# A Helical Minibinder for a Bacterial IPT/TIG Domain-Containing Protein

The target was a bacterial IPT/TIG domain-containing protein, possibly represented here by a single domain. Its site combined strands, loops and short helical segments bearing aromatic, aliphatic, polar and acidic side chains.

Target sequence: MQRYFGLILALLILGGCGSTADPLSSPPSVAIQSSPVIKRVSPTSGSTGETITIFGFGFSSEAAVNVITVGGTATTAQTYALVDPPTNGEVESLTFNVPSGASTGASGIFVTVFELTSNADIQFTVNP

Starting binder, 63 residues: QPPPPPGSPAYRRQQRRNYRENVVIYQRLLAELNASGDTSPEAERLRRLYREFIERDQALLRQ

The predicted pose of the binder on its target:
């Protein structure tokens, strides 16, 4: 009668090697694995030398550990601060100066802390 | 001074120090949020986020 009861339910779950994939568990977001997450950049454009602020979480409190890539050029953060009050996942902020080697135009901005690299879907425009 | 190569014990010690510092920061943020008494949906999302960061970084320290 109920020999097939687990077969239907488990068939979709046991398709992988991981066998412990319980669909009732909420998987933690990749963004909370101490990986950096960028939520916003302000201003959204700037020229060489201009100071830009990144808002998000998972950054290092040691400013220079945060490597920001903008317009294909890496630079280190100048400052780290907590956002008070935090909102919309904007918990921490970093500032950086647009590096002189940054290519003009719009591209994804991202932050690297050790081996962890942030999302790159936030656009920043390097002005001439 | 060259930085420790990735995968070296010195690089791993630097990573672990950073994970510990992250835990301290998020524990403080959680404590401040709790003391504020804020029960809004945004505050509850932040509490979950802070707890998850704490748990994940502590797990990374145990590896």
């Amino acid at each position: 009668m109920q020999r097939y009861f687990g077969l239907i339910l488990a068939l979709l779950i046991l398709g992988g090697c991981g066998s412990t994939a319980d669909p009732l568990s909420s998987p933690p977001s990749v963004a909370i694995q101490s990986s950096p997450v960028i939520k916003r950049v302000s201003p959204t454009s700037g020229s060489t030398g201009e100071t830009i602020t990144i808002f998000g979480f998972g950054f290092s409190s040691e400013a220079a550990v945060n490597v920001i890539t903008v317009g294909g050029t890496a630079t280190t953060a100048q400052t780290y601060a907590l956002v008070d009050p935090p909102t919309n996942g904007e918990v921490e902020s970093l500032t950086f100066n647009v590096p002189s080697g940054a290519s003009t135009g719009a591209s994804g901005i991202f932050v690297t802390v050790f081996e962890l690299t942030s999302n790159a879907d936030i656009q920043f425009t390097v002005n001439p | 001074q060259p930085p420790p190569p990735p995968g070296s014990p010195a690089y791993r010690r630097q990573q672990r120090r950073n994970y510990r510092e992250n835990v301290v920061i998020y524990q403080r943020l959680l404590a401040e949020l709790n003391a504020s008494g804020d029960t809004s949906p945004e505050a509850e999302r932040l509490r979950r986020l802070y707890r998850e960061f704490i748990e994940r970084d502590q797990a990374l320290l145990r590896q």

The binder's first helix lay against target Phe114, Ser60, Glu92 and Leu82, and its second against target Pro86, Val91, Phe57 and Ser34. Each trial altered the best design so far, called the parent sequence. All structures, gains and losses described here were computed, not measured.

## Trial 1: Gln15Asn and Ile25Arg

In the first helix, Gln15 rested on target Phe114, while Ile25 grazed target Ser61, Tyr80 and Leu82. With Gln15Asn and Ile25Arg, the complex was predicted to form less readily, and the parent sequence was kept. No reliable binding geometry emerged to show which change was responsible.

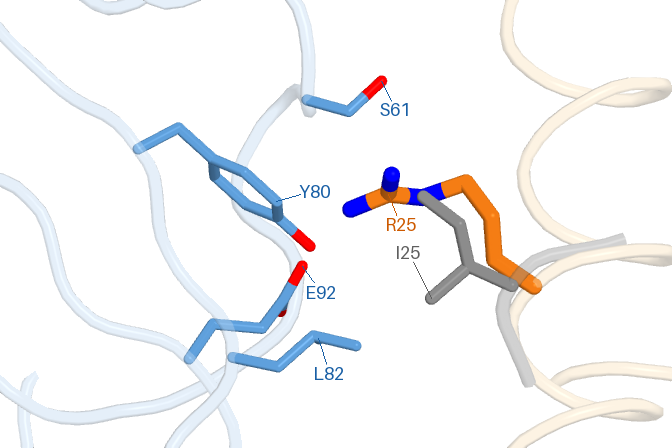
Ile25Arg, with the old side chain gray, the new one orange, and target Ser61, Tyr80, Leu82 and Glu92 blue. The close-ups each come from a single predicted structure, whose polar contacts are dashed; the text counts only contacts that most of the models share.

## Trial 2: Pro6Lys and Arg56Gln

Pro6, in the binder's opening loop, had no lasting contact, and Arg56, in the second helix, brushed target Gln33. The Pro6Lys and Arg56Gln variant was modelled to bind far less strongly than the parent sequence and was dropped. These sparse contacts did not explain the loss.

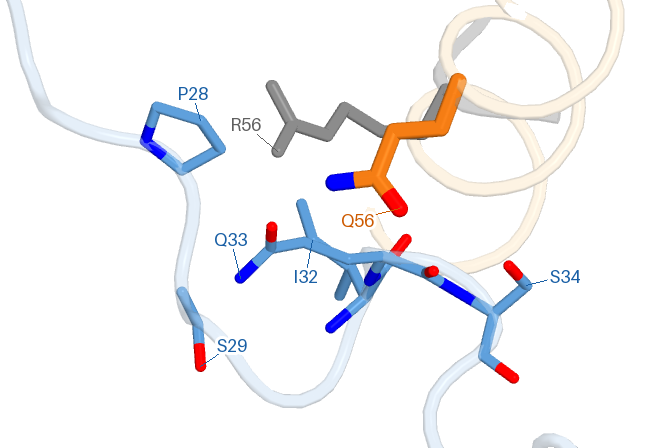
Arg56Gln with target Ile32, Gln33 and Ser34.

## Trial 3: Leu46Gln and Leu60His

In the second helix, Leu46 sat against target Pro86, and Leu60 just reached target Ser34. Introduced together, Leu46Gln and Leu60His severely impaired predicted binding and were discarded. The variant could not be placed reliably, but a polar amide may have been a poor partner for the nonpolar proline ring.

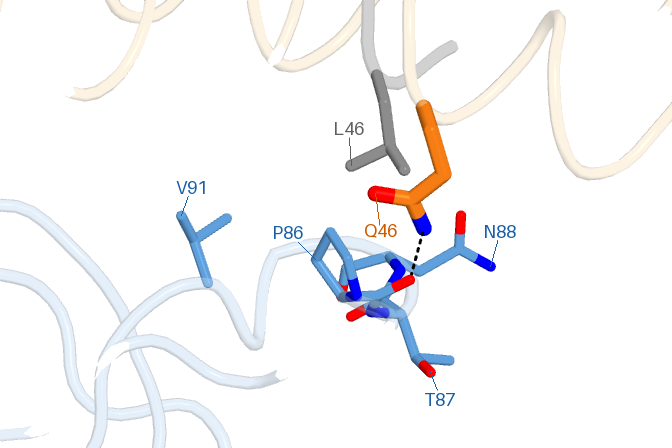
Leu46Gln with target Pro86, Thr87, Asn88 and Val91.

## Trial 4: Glu21Met and Arg28Glu

In the first helix, Glu21 lay near the like-charged target Glu62, and Arg28 skimmed target Leu82. The computed outcome of Glu21Met and Arg28Glu was a large loss of binding, so neither was kept. Removing an apparent repulsion was not enough in this pairing, and no dependable structure showed why.

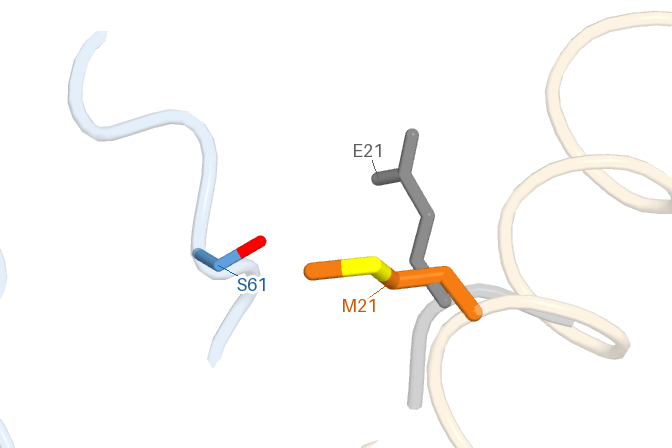
Glu21Met with target Ser61.

## Trial 5: Gln14Ala, Ile25Arg and Arg56Gln

Gln14, in the first helix, leaned on target Phe114. Ile25 lightly touched target Ser61, Tyr80 and Leu82, as Arg56 did target Gln33. Per the model, Gln14Ala, Ile25Arg and Arg56Gln probably boosted affinity greatly, and the variant became the parent sequence.

Arg25 formed a salt bridge with target Glu92 and hydrogen bonds to target Tyr80 and the Phe59 backbone. Ala14 still met target Phe114, Gln56 settled against target Ile32 and Ser34, and binder Tyr26 gained packing against target Glu92. Arginine's reach, charge and multiple donors plausibly suited this cluster of acceptors. Yet Ile25Arg and Arg56Gln had each appeared in a losing pair, so the credit belonged to the combination.

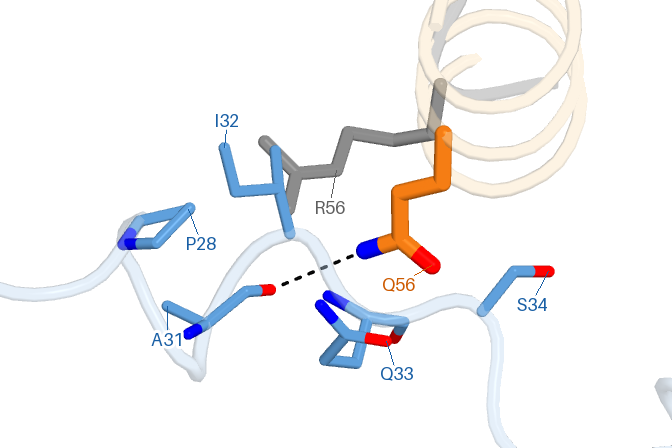
Arg56Gln with target Ala31, Ile32, Gln33 and Ser34.

## Trial 6: Gln15Thr, Arg17Ser and Asp57Tyr

Gln15 contacted target Phe114, nearby Arg17 grazed target Glu62, and Asp57 in the second helix hydrogen-bonded to target Ser34. With Gln15Thr, Arg17Ser and Asp57Tyr, the complex was expected to form much less readily, and the parent sequence stood. The new contacts were uncertain, though losing a positive charge near an acidic residue may have contributed.

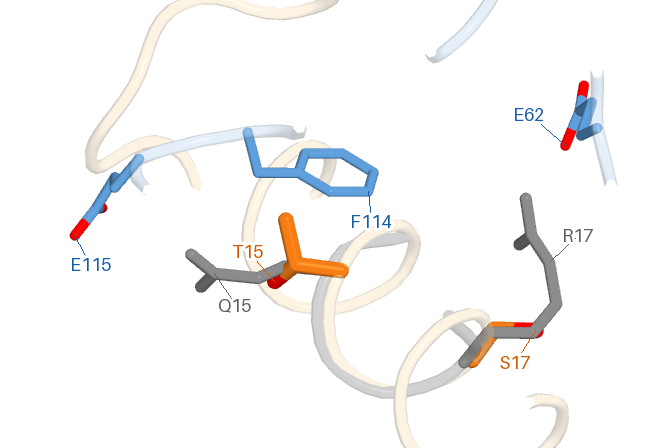
Gln15Thr and Arg17Ser with target Glu62, Phe114 and Glu115.

## Trial 7: Tyr19Phe, Glu42Phe and Phe53Ile

Tyr19, in the first helix, brushed target Leu116. In the second, Glu42 hydrogen-bonded to the target Asn88 backbone and Phe53 covered target Gly58. The Tyr19Phe, Glu42Phe and Phe53Ile variant was predicted to bind far less strongly and was set aside. Its placement was unresolved, but branched isoleucine might have covered the glycine less well than a flat ring.

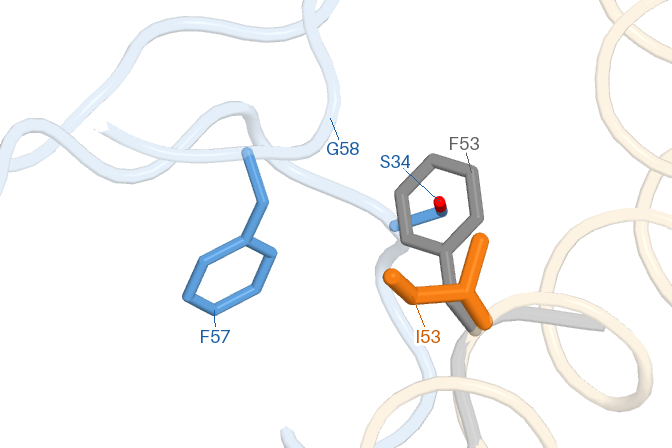
Phe53Ile with target Ser34, Phe57 and Gly58.

## Trial 8: Gln15Asn

Gln15Asn shortened the side chain resting on target Phe114 by one methylene. Introduced alone, it sharply impaired computed binding and was not retained. No trustworthy geometry resulted, but in this parent sequence the shorter reach or asparagine's lower helix propensity may have been costly.

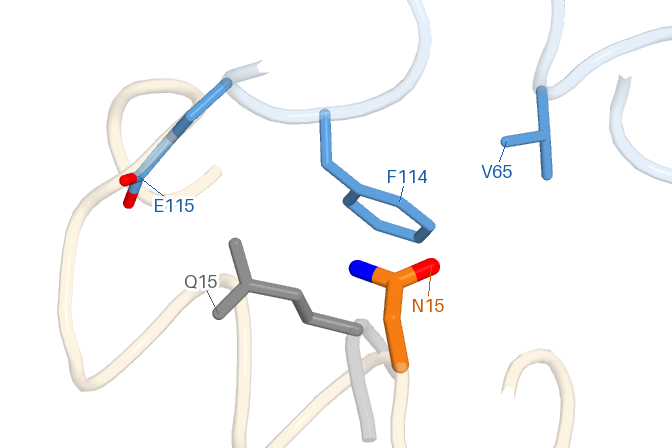
Gln15Asn with target Val65, Phe114 and Glu115.

## Trial 9: Arg25Tyr and Phe53Leu

Arg25 linked target Phe59, Tyr80 and Glu92, while Phe53 lay over target Gly58. The modelled outcome of Arg25Tyr and Phe53Leu was a large loss of binding, leaving the parent sequence in place. New contacts could not be assigned, but tyrosine cannot form a salt bridge and leucine lacks an aromatic face. Either might have mattered.

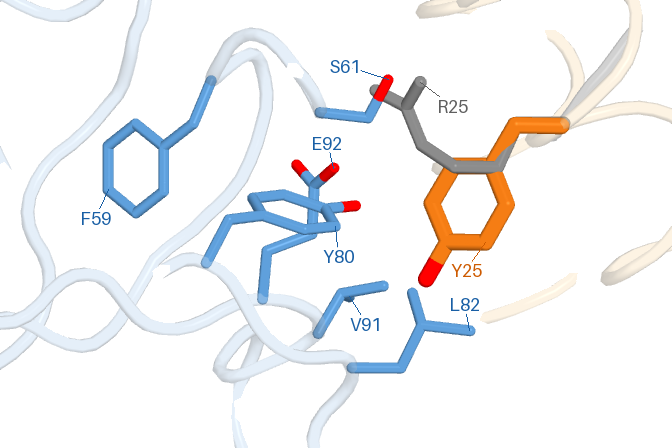
Arg25Tyr with target Phe59, Tyr80 and Glu92.

## Trial 10: Ala14Ile, Gln15Ile and Tyr26Met

Ala14 and Gln15 both met target Phe114. Further along the helix, Tyr26 hydrogen-bonded to the target's Gly58 backbone and Glu92, also lying against the latter. Per the model, Ala14Ile, Gln15Ile and Tyr26Met probably lowered affinity greatly, and they were dropped. Without a reliable structure, crowding at target Phe114 and loss of the tyrosine's hydrogen bonds both remained possible causes.

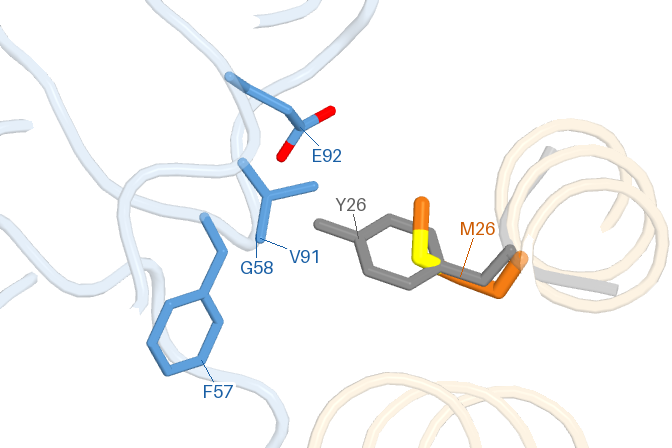
Tyr26Met with target Phe57, Gly58, Val91 and Glu92.

## Trial 11: Asn18Asp, Arg28Met and Glu42Asp

Asn18, in the first helix, hydrogen-bonded to target Ser60 and touched target Phe114. Arg28 had no stable partner, and Glu42 bonded to the target Asn88 backbone. With Asn18Asp, Arg28Met and Glu42Asp, the complex was predicted to form far less readily, so none was kept.

The binder shifted. Asp18 preserved both contacts and added packing against target Ser60, and binder Arg25 reached target Leu82. However, Asp42 made no lasting contact, and binder Gln56 left target Ile32. A new negative charge facing an acidic surface may have outweighed the added packing.

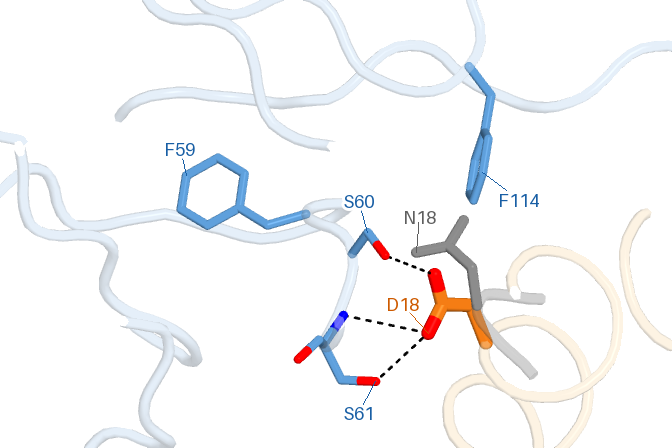
Asn18Asp with target Phe59, Ser60, Ser61 and Phe114.

## Trial 12: Asn22Met and Arg25Glu

Asn22 skimmed target Phe59, one helical turn from Arg25 and its bonds to target Phe59, Tyr80 and Glu92. The Asn22Met and Arg25Glu variant was computed to bind much less strongly and was discarded. Its geometry was uncertain, but the charge reversal plausibly replaced attraction to target Glu92 with repulsion.

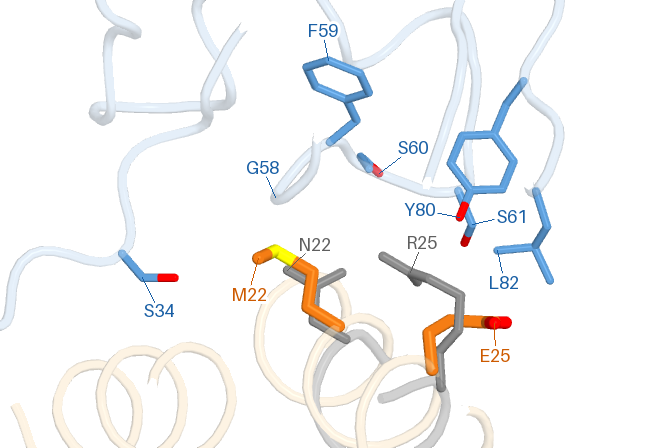
Arg25Glu and Asn22Met with target Gly58, Phe59, Ser60 and Tyr80.

## Trial 13: Pro3Ile

Pro3, in the opening loop, made no persistent contact. Introducing Pro3Ile improved predicted binding, and the change was carried forward. Ile3 nestled against target Val65 and Phe114, suggesting that it extended the interface over a hydrophobic patch.

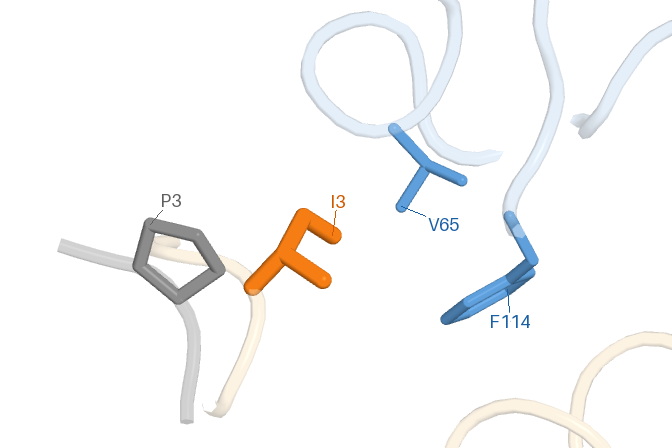
Pro3Ile with target Val65 and Phe114.

## Trial 14: Pro6Lys and Arg45Asp

Neither Pro6 in the loop nor Arg45 in the second helix steadily engaged the target. The computed outcome of Pro6Lys and Arg45Asp was a gain in binding, giving a new parent sequence.

Lys6 lay against target Glu115 and formed a salt bridge with it. Asp45 found no partner, and binder Glu42 lost its bond to target Asn88. The new charge pair was a likely contributor, although Pro6Lys had accompanied a large loss in trial 2, so any benefit seemed to depend on context.

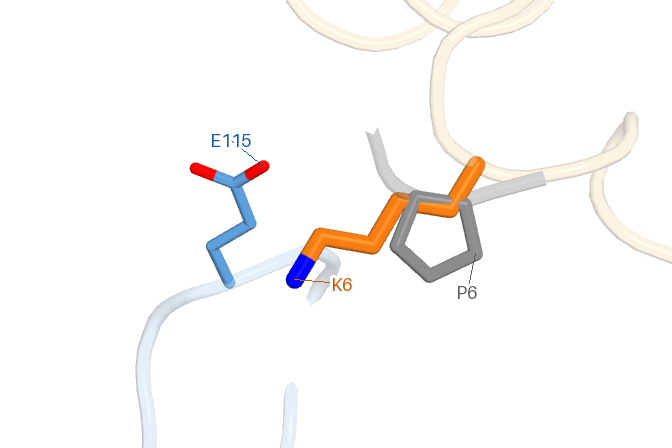
Pro6Lys with target Glu115.

## Trial 15: Gln15Asn and Asp57Thr

Gln15 still rested on target Phe114, whereas Asp57 no longer held a steady contact. With Gln15Asn and Asp57Thr, the complex was predicted to form more readily, and both entered the parent sequence.

Asn15 stayed on target Phe114, and Thr57 had no regular partner. Binder Tyr26 gained contact with target Phe57, while binder Lys6 lost its packing against target Glu115. Since Gln15Asn alone had fared badly in trial 8, either Asp57Thr or the intervening changes presumably altered the balance. The contacts did not settle which.

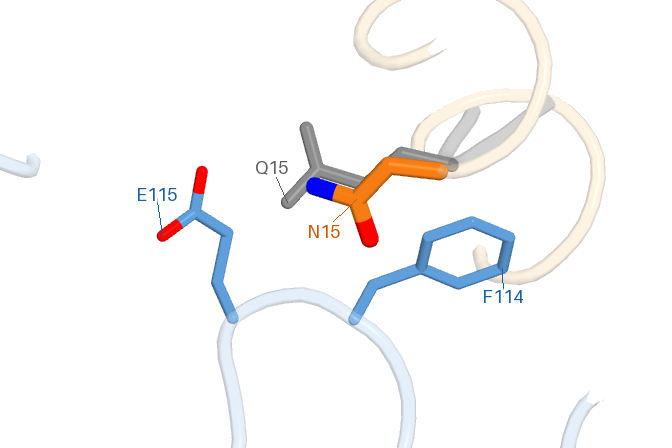
Gln15Asn with target Phe114 and Glu115.

## Trial 16: Ile3Glu, Tyr19Asn and Tyr26Ile

Ile3 leaned on target Phe114, and Tyr19 grazed target Glu115 and Leu116. Tyr26 lay against target Phe57, Val91 and Glu92, with hydrogen bonds to target Gly58 and Glu92. Per the model, Ile3Glu, Tyr19Asn and Tyr26Ile probably lowered affinity, and the parent sequence was retained.

Glu3 only brushed target Phe114, Asn19 disengaged, and Ile26 kept only target Phe57. The binder moved, bringing its Asn22 onto target Gly58 and the Phe59 backbone. Binder Asn18 traded its hydrogen bond to target Ser60 for packing, and binder Arg25 lost its bonds to target Phe59 and Tyr80. The replaced residues may therefore have helped hold that polar network in register.

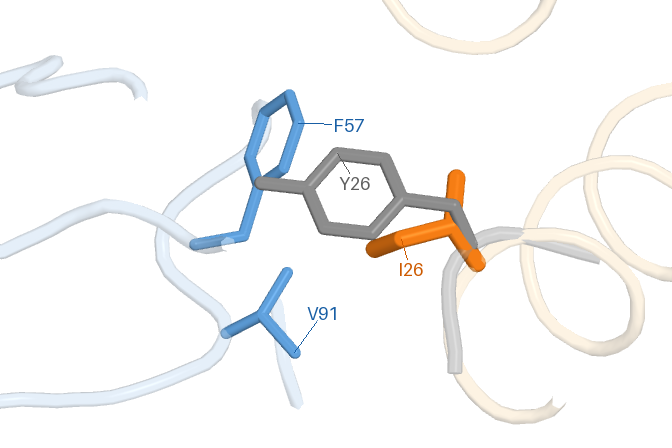
Tyr26Ile with target Phe57 and Val91.

## Trial 17: Arg25Ser and Tyr50Phe

Arg25 bonded to target Phe59, Tyr80 and Glu92, and Tyr50 in the second helix sat on target Val91. The Arg25Ser and Tyr50Phe variant was modelled to bind less strongly and was not adopted. In a shifted complex, Phe50 kept its contact and binder Tyr19 settled on target Leu116, but Ser25 held nothing steadily. Loss of the arginine's network was the likelier cause.

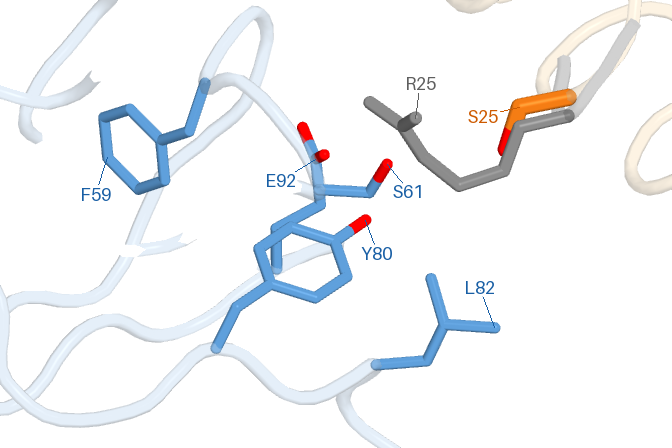
Arg25Ser with target Phe59, Tyr80 and Glu92.

## The resulting design

The best design came from trial 15 and was predicted to bind far better than the start, with a confidently modelled interface. It carried Pro3Ile, Pro6Lys, Gln14Ala, Gln15Asn, Ile25Arg, Arg45Asp, Arg56Gln and Asp57Thr.

Final sequence: QPIPPKGSPAYRRANRRNYRENVVRYQRLLAELNASGDTSPEAEDLRRLYREFIEQTQALLRQ

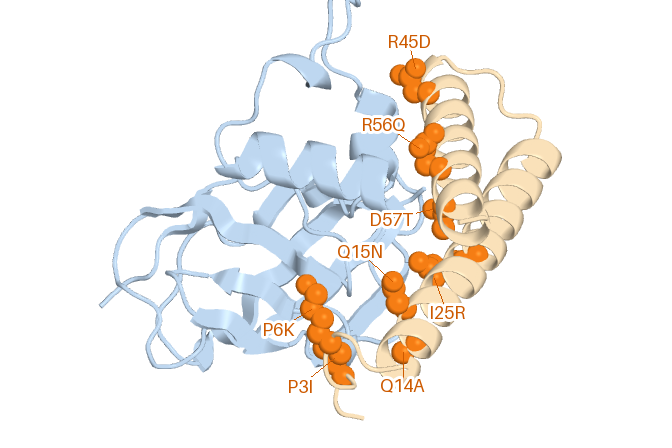
The final complex, with the target pale blue, the binder pale orange, and side chains that differ from the start as orange spheres.

## What the target wants from a binder

The predictions favored a polar core on the binder's first helix: arginine at 25 for target Glu92, Tyr80 and the Phe59 backbone, tyrosine at 26 for target Phe57, Gly58, Val91 and Glu92, and neutral asparagine at 18 for target Ser60.

Around target Phe114, they favored hydrophobic Ile3 on the binder, the only gain traced to a single change, alongside small Ala14 and an amide at 15 whose preferred length seemed to depend on context. Binder Tyr11, never varied, added packing and backbone hydrogen bonds at target Phe114 and Glu115. Elsewhere, binder Leu29, Leu46, Leu49, Tyr50 and Phe53 gave nonpolar cover to target Leu82, Pro86, Phe57, Val91 and Gly58, while binder Gln56 met target Ser34.

The predictions disfavored variants that replaced the binder's Arg25, removed its rings at 26 or 53, made 46 polar, or put acids at 3 or 18. Each of those changes came with others, so their individual costs remained inferences.